Client: The surface in question is a largely helical patch on a PIN domain-containing protein from Thermodesulfobacteriota: a greasy hollow with charged side chains around it. The binder is a nanobody, and both chains are numbered straight along the sequences shown.
Target sequence: MSDSRVFVDTNIFLYAALEDDFQQGKRAGAVNLLKGITDKLVYVNTQVLHEFYSIMLRHGASDEAIHDRLNAIIGETKVSVITVKTVKRCWDIRMKYRYNYWDCLILASALEHDCGILYTEDLQNGQIIEKTLKIVNPFVS
Starting binder sequence: EVQLVESGGGLVQAGESLRLSCAASGSLSGYQEIGWYRQPPGKQREGVAAIIGMVFFIYAESVKGRFAISKANAKNTVYLQMNSLRPEDTAVYYCKVERKGRDYWGQGTQVTVSS

Predicted structure:
């Protein structure tokens, strides 16, 4: 299991990027996480890119500001494409673990690239998936 | 280590635009912070714009809406687009990167905005 490969879920980037007044504790944690993994191979998938764009628009960001941030994500990470093979692995994960479908798709992408850690708010912190992928919620103790 | 060379400064009239470039001797991937600072005549160096943790963009209040920082990893270059320039933007502008807790600075480029 490579601790040099990590997958980052959409909310991490959103907490770091959004200008908000109620998310300051999560913003600092998200920024510190993103600074701390600069020596790792950081993975996202195309779902992360789409969700980031959509949610940033909903929060009033201009297209130009979103492009600047997405271009940075694309340039600093390995972007995994969701293929039919990824989707079918997502189905297997869904059947085995019974998590929310979209979480299963993130898991499928992370496993497909042999990531050792998935940073996400949405799954059980500390759980190990398929004996290889550790779930880390950077916002809990 | 990394060497940074700024360019694009010069003399312009108020209201005009300039784009500063900062060429890095190596890859701009994996840095913790990348930014621009400036030192106005007779004043301390101050922060202008920075990118932290990929997606956290910070601007000084005096430049919000007028300046935009960007990075082109394929060219190992950081840019500062400066629009609607004012005489108070006159300063030596410095590029800065932070890697593993250490700061690396360019030598600076002069920007002068006449009224």
């Amino acid at each position: 299991m490579s601790d040099s490969r990590v997958f980052v879920d959409t909310n991490i980037f959103l907490y770091a990027a959004l200008e908000d007044d109620f998310q300051q504790g999560k913003r600092a944690g998200a920024v510190n996480l993103l600074k701390g993994i600069t020596d790792k191979l950081v993975y996202v998938n195309t779902q992360v890119l789409h969700e980031f764009y959509s949610i940033m628009l909903r929060h009033g960001a201009s297209d130009e500001a979103i492009h600047d941030r997405l271009n940075a994500i694309i340039g600093e990470t390995k972007v995994s494409v969701i293929t039919v093979k990824t989707v079918k692995r997502c189905w297997d994960i869904r059947m085995k673990y019974r998590y929310n479908y979209w979480d299963c798709l993130i898991l499928a992408s992370a496993l497909e690239h042999d990531c050792g850690i998935l940073y996400t708010e949405d799954l059980q912190n500390g759980q190990i998936i398929e004996k290889t992928l550790k779930i880390v919620n950077p916002f809990v103790s | 280590e990394v060497q940074l060379v700024e360019s694009g400064g010069g003399l312009v009239q108020a209201g005009e635009s300039l784009r500063l470039s900062c060429a890095a001797s190596g890859s701009l991937s994996g840095y913790q912070e990348i930014g621009w600072y400036r030192q106005p005549p007779g004043k301390q160096r101050e922060g202008v714009a920075a990118i932290i943790g990929m997606v956290f963009f910070i601007y000084a209040e005096s430049v919000k809406g007028r300046f935009a920082i960007s990075k082109a990893n394929a060219k190992n270059t950081v840019y500062l687009q400066m629009n609607s320039l004012r005489p108070e933007d006159t300063a030596v502008y410095y590029c800065k990167v932070e890697r593993k807790g250490r700061d690396y600075w360019g030598q600076g480029t002069q920007v002068t905005v006449s009224s």
How does the binder sit there?

Consultant: Its second loop does most of the covering. The binder's Val55 fills the hollow formed by the target's Phe13, Ala16, Ala17, Arg69 and Ile73. Beside it, Phe56 lies on Arg27 and Val31, Phe57 on Asp68 and Arg69, Met54 on Glu76 and Thr77, and Ile52 on Lys35. From the first loop, Gln32 rests on Lys35 and Thr38, and the backbone of Gly30 hydrogen-bonds to Glu76. Two framework residues also reach Glu76: Lys71 through a salt bridge and Asn73 through a hydrogen bond. All of this, poses and rankings alike, is computed as an estimate of interface quality, and no experiment backs it.

Client: The first candidate changes two neighbours in the second loop, Phe56 to Tyr and Phe57 to Tyr. What happens?

Consultant: It outperforms the starting design in silico and becomes the incumbent. Tyr56 keeps the contacts with Arg27 and Val31, while Tyr57 keeps Arg69 but lets go of Asp68. Met54 now also reaches Phe13, Ala72 and Ile73, although Gly30 loses its bond to Glu76 and Asn73 loses one to the backbone of Gly75. A likely reason is that tyrosine keeps the aromatic ring and adds some polarity near charged residues. The pair can't be split to say which ring matters more.

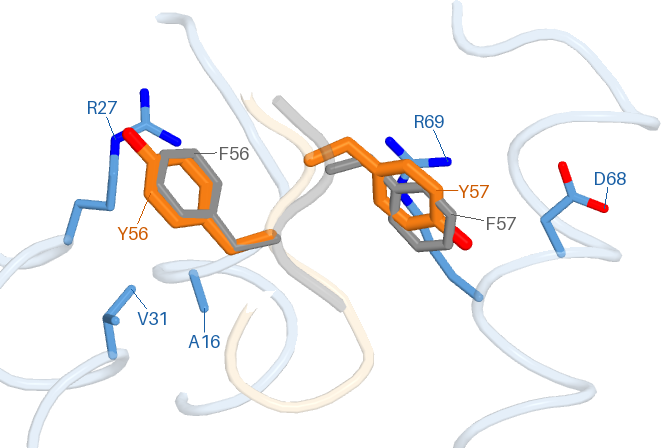
Phe56 to Tyr and Phe57 to Tyr, with the old side chains gray, the new ones orange and the target's Ala16, Arg27, Val31, Asp68 and Arg69 blue. Throughout, dashed lines are the polar contacts of just the one model drawn; the text goes by what most predictions agree on, which may be fewer bonds.

Client: Next, Tyr31 to Phe in the first loop, together with Tyr57 to Phe, which restores the original residue there.

Consultant: That candidate matches the incumbent in silico, so the incumbent stays. Tyr31 only grazes Thr38, whereas Phe31 lies against Glu76. Phe57 regains Asp68 and keeps Arg69. Gly30 recovers its backbone bond to Glu76, but Met54 gives up Phe13, Ala72 and Ile73. The gains and losses may simply offset each other; at position 57, either aromatic ring seems acceptable.

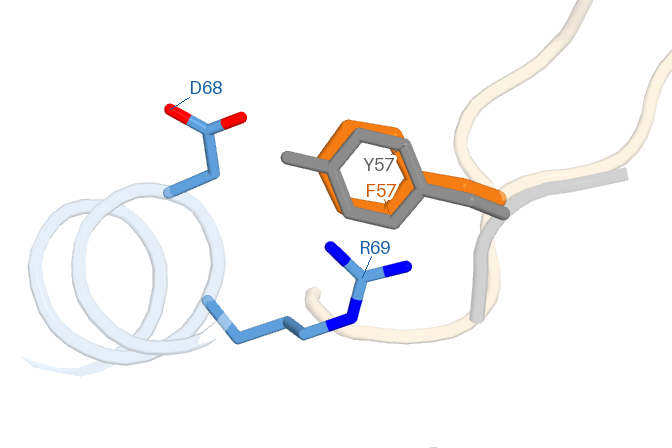
Tyr57 to Phe beside the target's Asp68 and Arg69.

Client: Leu28 to Lys and Ser29 to Asn are adjacent mutations at the start of the first loop, near Glu76. Does the incumbent hold?

Consultant: It does, because the two designs come out level in silico. Leu28 touches Glu76 only lightly, and so does Lys28, despite its opposite charge. Asn29 makes the same glancing contact with Gly75 and Glu76 that Ser29 makes. Elsewhere, Gly30 bonds to Glu76 again and Met54 reaches Leu34, while Asn73 trades its bond to Glu76 for one to the backbone of Asn71. With so little new contact from either mutation, a level result is unsurprising.

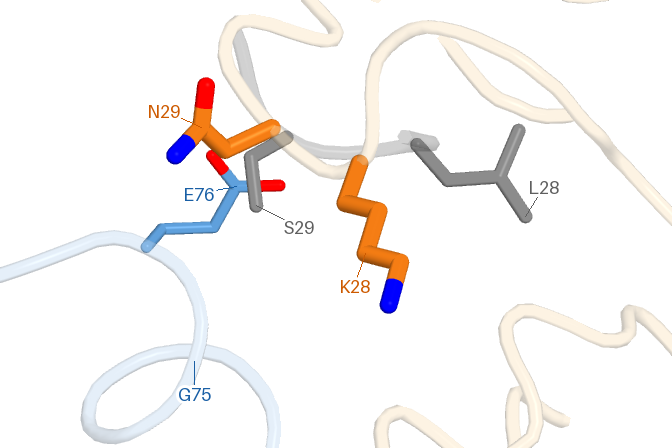
Ser29 to Asn and Leu28 to Lys, near the target's Gly75 and Glu76.

Client: Suppose Ser29 to Asn is combined with Val55 to Thr, in the middle of the hollow.

Consultant: This one underperforms the incumbent in silico and is set aside. On paper it gains bonds: Asn29 reaches the backbone of Gly75 and rests on Glu76, and Thr55 bonds to the backbone of Phe13. Thr55 also keeps the backbone bond to Arg69 that Val55 makes. It touches Phe52 but loses Ala16, while Met54 loses Ala72 and Asn73 loses Glu76. One inference is that threonine's polarity suits this mostly greasy hollow less well than valine, though Asn29 changes at the same time.

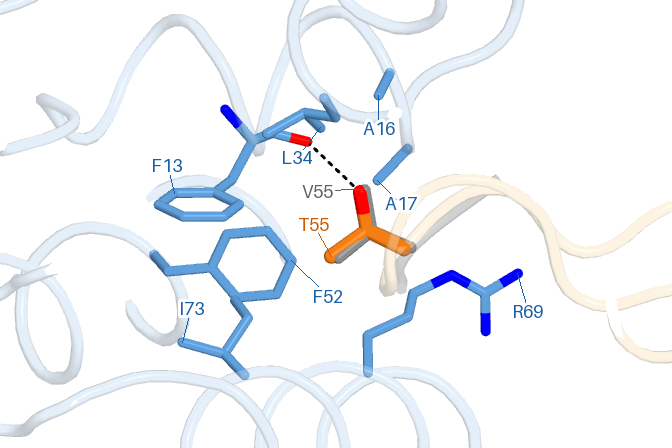
Val55 to Thr among the target's Phe13, Ala16, Ala17, Leu34, Phe52, Arg69 and Ile73.

Client: A broader candidate rewrites the second loop: Ile52 to Leu, Gly53 to His, Val55 to Ala and Tyr57 to Arg.

Consultant: It underperforms by a wide margin in silico, and the incumbent stands. The model no longer places the binder with confidence, so there are no new contacts to interpret. What is at stake is clear from the incumbent: Ile52 on Lys35, Gly53 close to Leu34, Val55 in the hollow and Tyr57 on Arg69. Arg57 would bring a positive charge to the positive Arg69, which plausibly hurts, but four mutations together leave the blame unassigned.

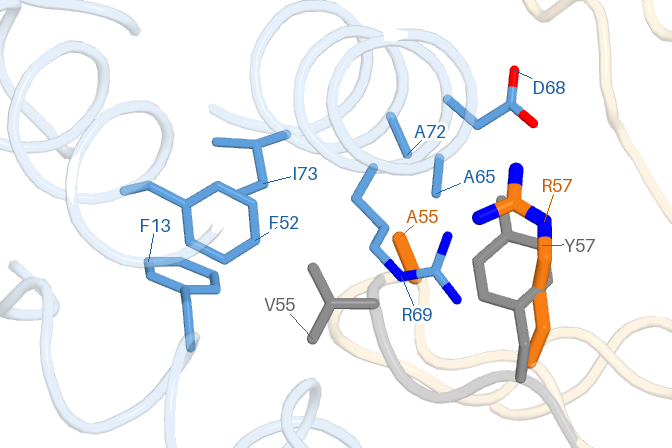
Val55 to Ala and Tyr57 to Arg, laid onto the earlier design's pose, with the target's Phe13, Phe52, Ala65, Asp68, Arg69, Ala72 and Ile73.

Client: What about Ser29 to Thr with Val55 to Gln?

Consultant: The candidate falls far behind the incumbent in silico and is dropped. Ser29 has only light contact with Gly75 and Glu76, whereas Val55 is buried against Phe13, Ala16, Ala17, Arg69 and Ile73. No dependable pose remains to show where Thr29 or Gln55 would go. Glutamine is longer and more polar than valine, so a poor match to the greasy hollow is a reasonable suspicion.

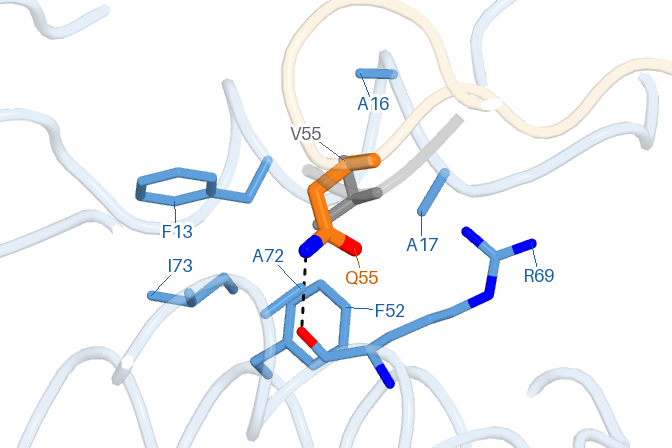
Val55 to Gln, with the target's Phe13, Ala16, Ala17, Phe52, Arg69, Ala72 and Ile73.

Client: Now Gln32 to Ala in the first loop and Gly53 to Met in the second, both near the helix carrying Leu34 and Lys35.

Consultant: In silico, this pair underperforms heavily, and the incumbent is kept. Gln32 lies along Lys35 and Gly53 just brushes Leu34; after the change, the predicted placement is too uncertain to read. Alanine is probably too short to replace glutamine's contact with Lys35. Methionine also puts bulk where there was none, and the two effects cannot be separated.

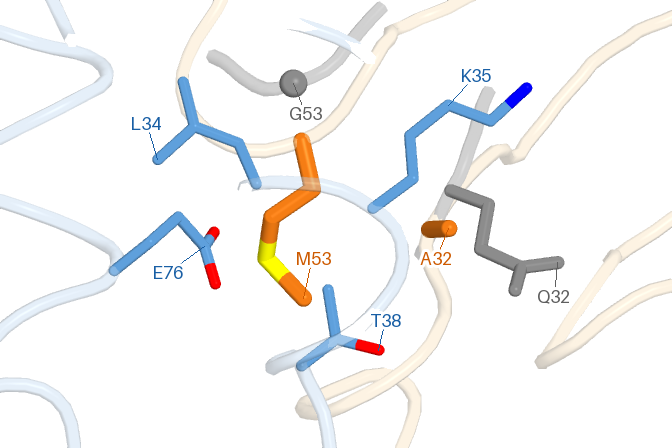
Gln32 to Ala and Gly53 to Met, near the target's Leu34, Lys35, Thr38 and Glu76.

Client: Tyr31 to Phe could also be paired with Lys100 to Gly in the third loop.

Consultant: Its in silico rank is about equal to the incumbent's, so nothing is carried forward. Phe31 grazes Thr38 just as Tyr31 does. Lys100 rests on Asp39, and Gly100 has no lasting contact with the target. Although lysine and aspartate carry opposite charges, that contact seems to add little to the prediction.

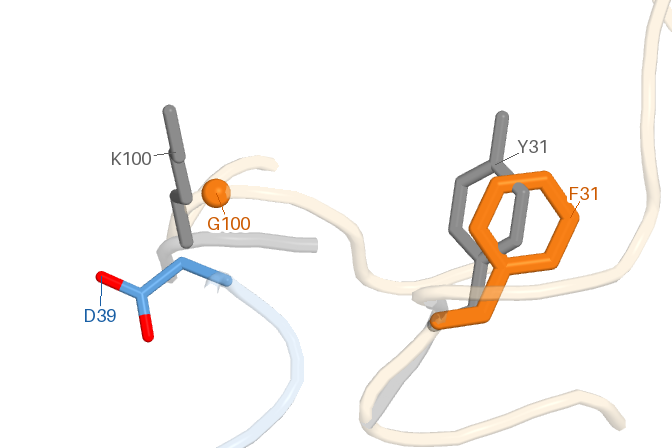
Tyr31 to Phe and Lys100 to Gly, with the target's Asp39.

Client: Ser29 to Asp and Gly30 to Ile change two adjacent first-loop residues facing Glu76. How does that fare?

Consultant: Very poorly: it underperforms the incumbent by a large margin in silico. Ser29 and Gly30 make only light contacts in the incumbent, with Glu76 common to both, and the modelled binder loses its reliable placement once they change. Asp29 would set a negative charge near the negative Glu76, a likely problem. Ile30 adds bulk at the same time, so either mutation could be responsible.

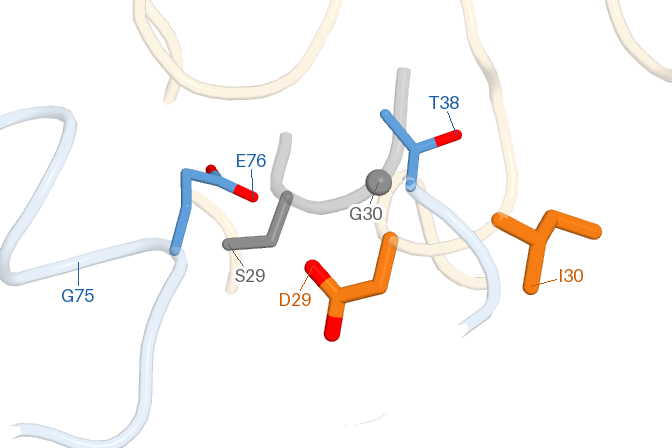
Ser29 to Asp and Gly30 to Ile, near the target's Thr38, Gly75 and Glu76.

Client: And if both tyrosines go, with Tyr56 to Lys and Tyr57 to Val?

Consultant: The incumbent outperforms this candidate by far in silico. Tyr56 covers Arg27 and Val31, and Tyr57 covers Arg69, but the variant has no trustworthy pose from which to read replacements. Both aromatic rings disappear, and Lys56 would sit near the like-charged Arg27. Those losses plausibly add up, though their shares are unknown.

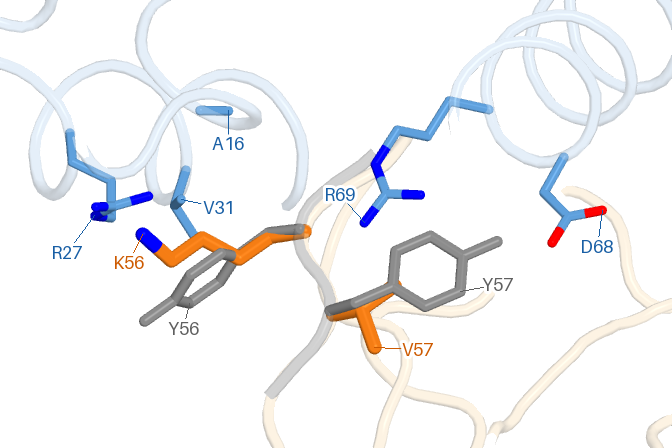
Tyr56 to Lys and Tyr57 to Val, laid onto the earlier design's pose, with the target's Ala16, Arg27, Val31, Asp68 and Arg69.

Client: Consider a tyrosine at each of two other positions: Ser29 to Tyr and Val55 to Tyr.

Consultant: That candidate ranks far below the incumbent in silico and goes no further. Ser29 sits lightly by Gly75 and Glu76, while Val55 fills the hollow and holds Arg69 through its backbone. Neither new tyrosine can be located confidently. Tyrosine is much larger than valine, so Tyr55 may simply be too big for the space, but Tyr29 is a second unknown.

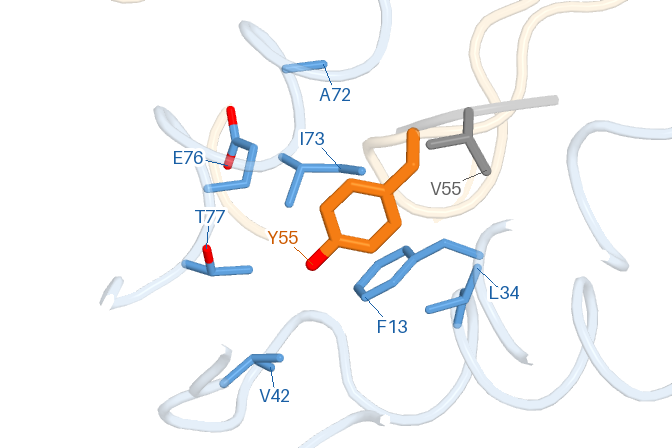
Val55 to Tyr, with the target's Phe13, Leu34, Val42, Ala72, Ile73, Glu76 and Thr77.

Client: Ser29 to Lys comes with Tyr31 to Phe, so both mutations are in the first loop.

Consultant: This pair outperforms the incumbent in silico and replaces it. Lys29 now rests on Glu76, where Ser29 had only a light touch, and Phe31 moves from grazing Thr38 to lying on Glu76. Gly30 regains its backbone bond to the same glutamate, while Met54 loses Ala72 and Asn73 loses Glu76. Lysine's charge is opposite to glutamate's, which probably helps. Phe31 brings no gain in its two earlier pairings, so Lys29 is the likelier contributor, but it isn't tested alone.

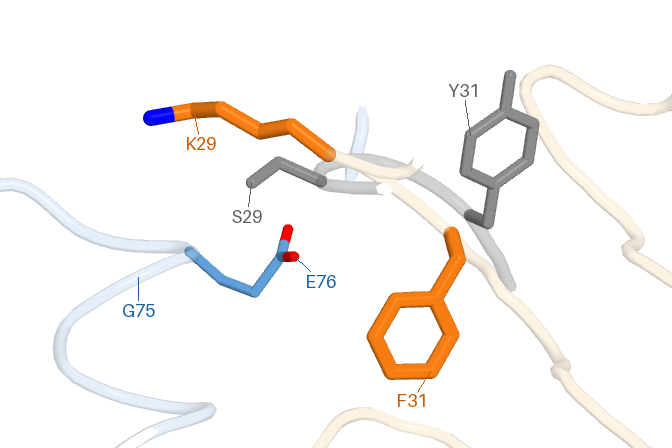
Ser29 to Lys and Tyr31 to Phe, near the target's Gly75 and Glu76.

Client: Starting from that new incumbent, what do Phe31 to Arg and Tyr56 to Gln do?

Consultant: They underperform badly in silico, so the incumbent remains. Phe31 lies on Glu76 and Tyr56 on Arg27 and Val31, and no confident arrangement survives to show what replaces them. Arg31 has a charge that should suit Glu76, yet that doesn't rescue the design. Losing two aromatic rings is a plausible cause, with the split between them unresolved.

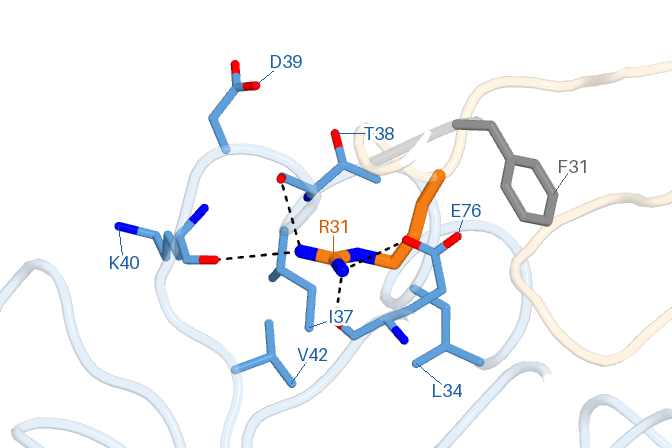
Phe31 to Arg, with the target's Leu34, Ile37, Thr38, Asp39, Lys40, Val42 and Glu76.

Client: Four mutations next: Leu28 to Ile, Gly30 to Ser, Val55 to Thr and Tyr56 to Phe.

Consultant: The set lands far below the incumbent in silico and is rejected. It touches Leu28's light contact with Glu76, Gly30's backbone bond to Glu76, Val55's place in the hollow and Tyr56's cover over Arg27 and Val31. The prediction offers no firm pose to explain the drop. Thr55 is again a polar group in a greasy space, while Phe56 is what the starting design carries, so it seems unlikely to cause the collapse by itself.

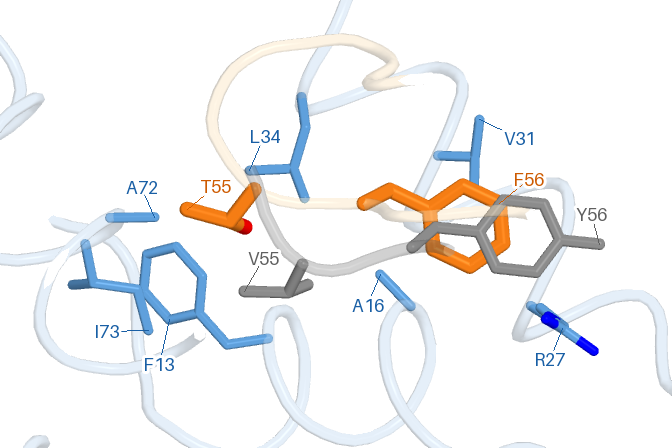
Val55 to Thr and Tyr56 to Phe, with the target's Phe13, Ala16, Arg27, Val31, Leu34, Ala72 and Ile73.

Client: Would Val55 to Leu with Tyr56 to Asp suit the same region?

Consultant: Not according to the prediction: it underperforms the incumbent by a wide margin in silico. Val55 and Tyr56 together cover the hollow and the neighbouring Arg27 and Val31, and the changed binder cannot be placed reliably. Leu55 stays greasy but is larger than valine. Asp56 has the opposite charge to Arg27, but it lacks the ring that covers Val31. Either difference could matter.

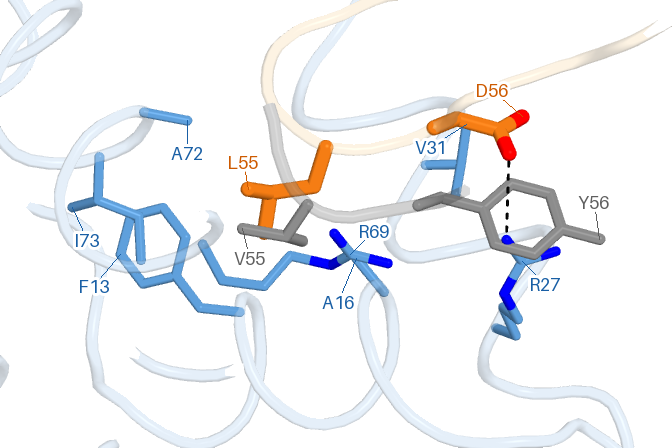
Val55 to Leu and Tyr56 to Asp, with the target's Phe13, Ala16, Arg27, Val31, Arg69, Ala72 and Ile73.

Client: Another set of four is Ile34 to Leu, Ile52 to Gln, Ile58 to Asp and Arg99 to Lys, spread over all three loops.

Consultant: It outperforms the incumbent in silico, and all four mutations are carried forward. Positions 34, 58 and 99 have no steady contact with the target before or after. Gln52 touches Val31 and Lys35 more lightly than Ile52 does. The visible gain comes from an unchanged residue, Glu98, which now forms a salt bridge with Lys35. That pairing of opposite charges may help, but the contacts don't reveal which mutation brings it about.

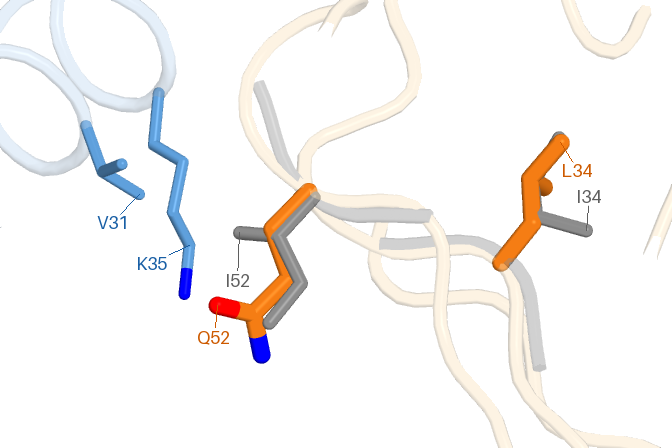
Ile52 to Gln and Ile34 to Leu, near the target's Val31 and Lys35.

Client: Building on that, how do Gln32 to Glu and Gln52 to Asn compare?

Consultant: They underperform the incumbent in silico, so neither is kept. Gln32 hydrogen-bonds to the backbone of Lys35 and lies on Lys35 and Thr38; Glu32 retains only the packing on Lys35. Asn52 does gain a hydrogen bond to Lys35. The contacts lost at position 32 may outweigh that gain, even though glutamate's charge is opposite to lysine's.

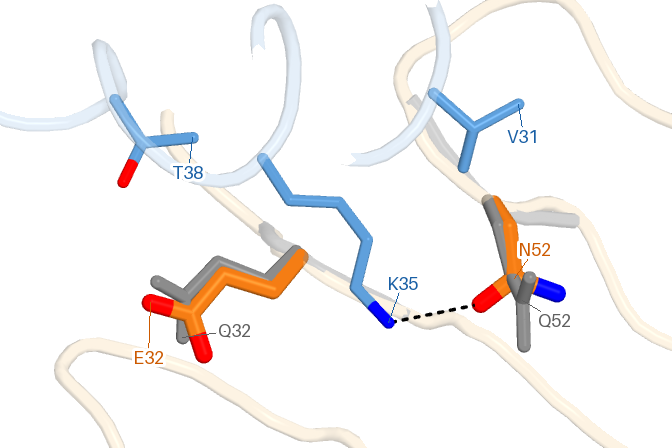
Gln32 to Glu and Gln52 to Asn, near the target's Val31, Lys35 and Thr38.

Client: Which design is best overall, then?

Consultant: The incumbent with Lys29, Phe31, Leu34, Gln52, Tyr56, Tyr57, Asp58 and Lys99 is the best of them all. It outperforms the starting design by a large margin in silico, though confidence in its modelled interface is only moderate.
Best design sequence: EVQLVESGGGLVQAGESLRLSCAASGSLKGFQELGWYRQPPGKQREGVAAIQGMVYYDYAESVKGRFAISKANAKNTVYLQMNSLRPEDTAVYYCKVEKKGRDYWGQGTQVTVSS

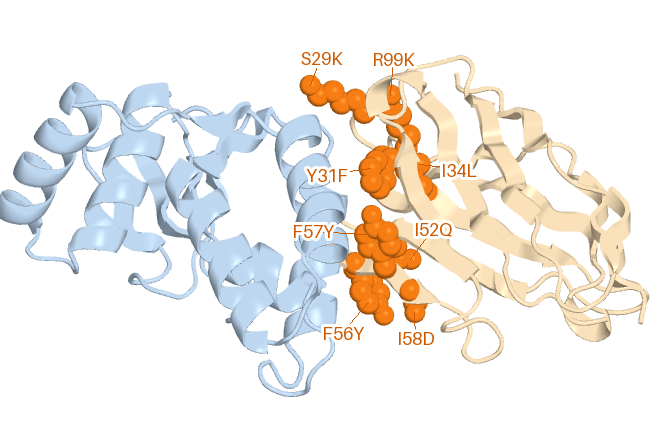
The whole complex, with the target pale blue, the binder pale orange and the side chains that differ from the start shown as orange spheres.

Client: What does this target want from a binder?

Consultant: The predictions favor a compact, greasy side chain in the hollow, and Val55 fills that role. Thr, Ala, Gln, Tyr and Leu all appear there in losing candidates, though always alongside other mutations. Next to it, they favor an aromatic residue at 56 over Arg27 and Val31, and another at 57 over Arg69. Tyr and Phe look interchangeable at 57, while Lys, Gln or Asp at 56 and Arg or Val at 57 occur only in designs that fall far behind.

Around Glu76, the predictions favor positive charge: Lys29 beside it and the unchanged Lys71 in a salt bridge. Asp29 is best avoided, and Gly30 is best left alone, since both designs that replace it do very poorly. Phe31 is acceptable and may help alongside Lys29.

At Lys35, the favored partners are Gln32, which also reaches Thr38, and the negative Glu98. Ala32 and Glu32 both appear in weaker designs. Gln52 needs only light contact, and Lys100 seems dispensable. Since most mutations are tested in company, these are leanings to check one at a time, and actual binding remains unknown.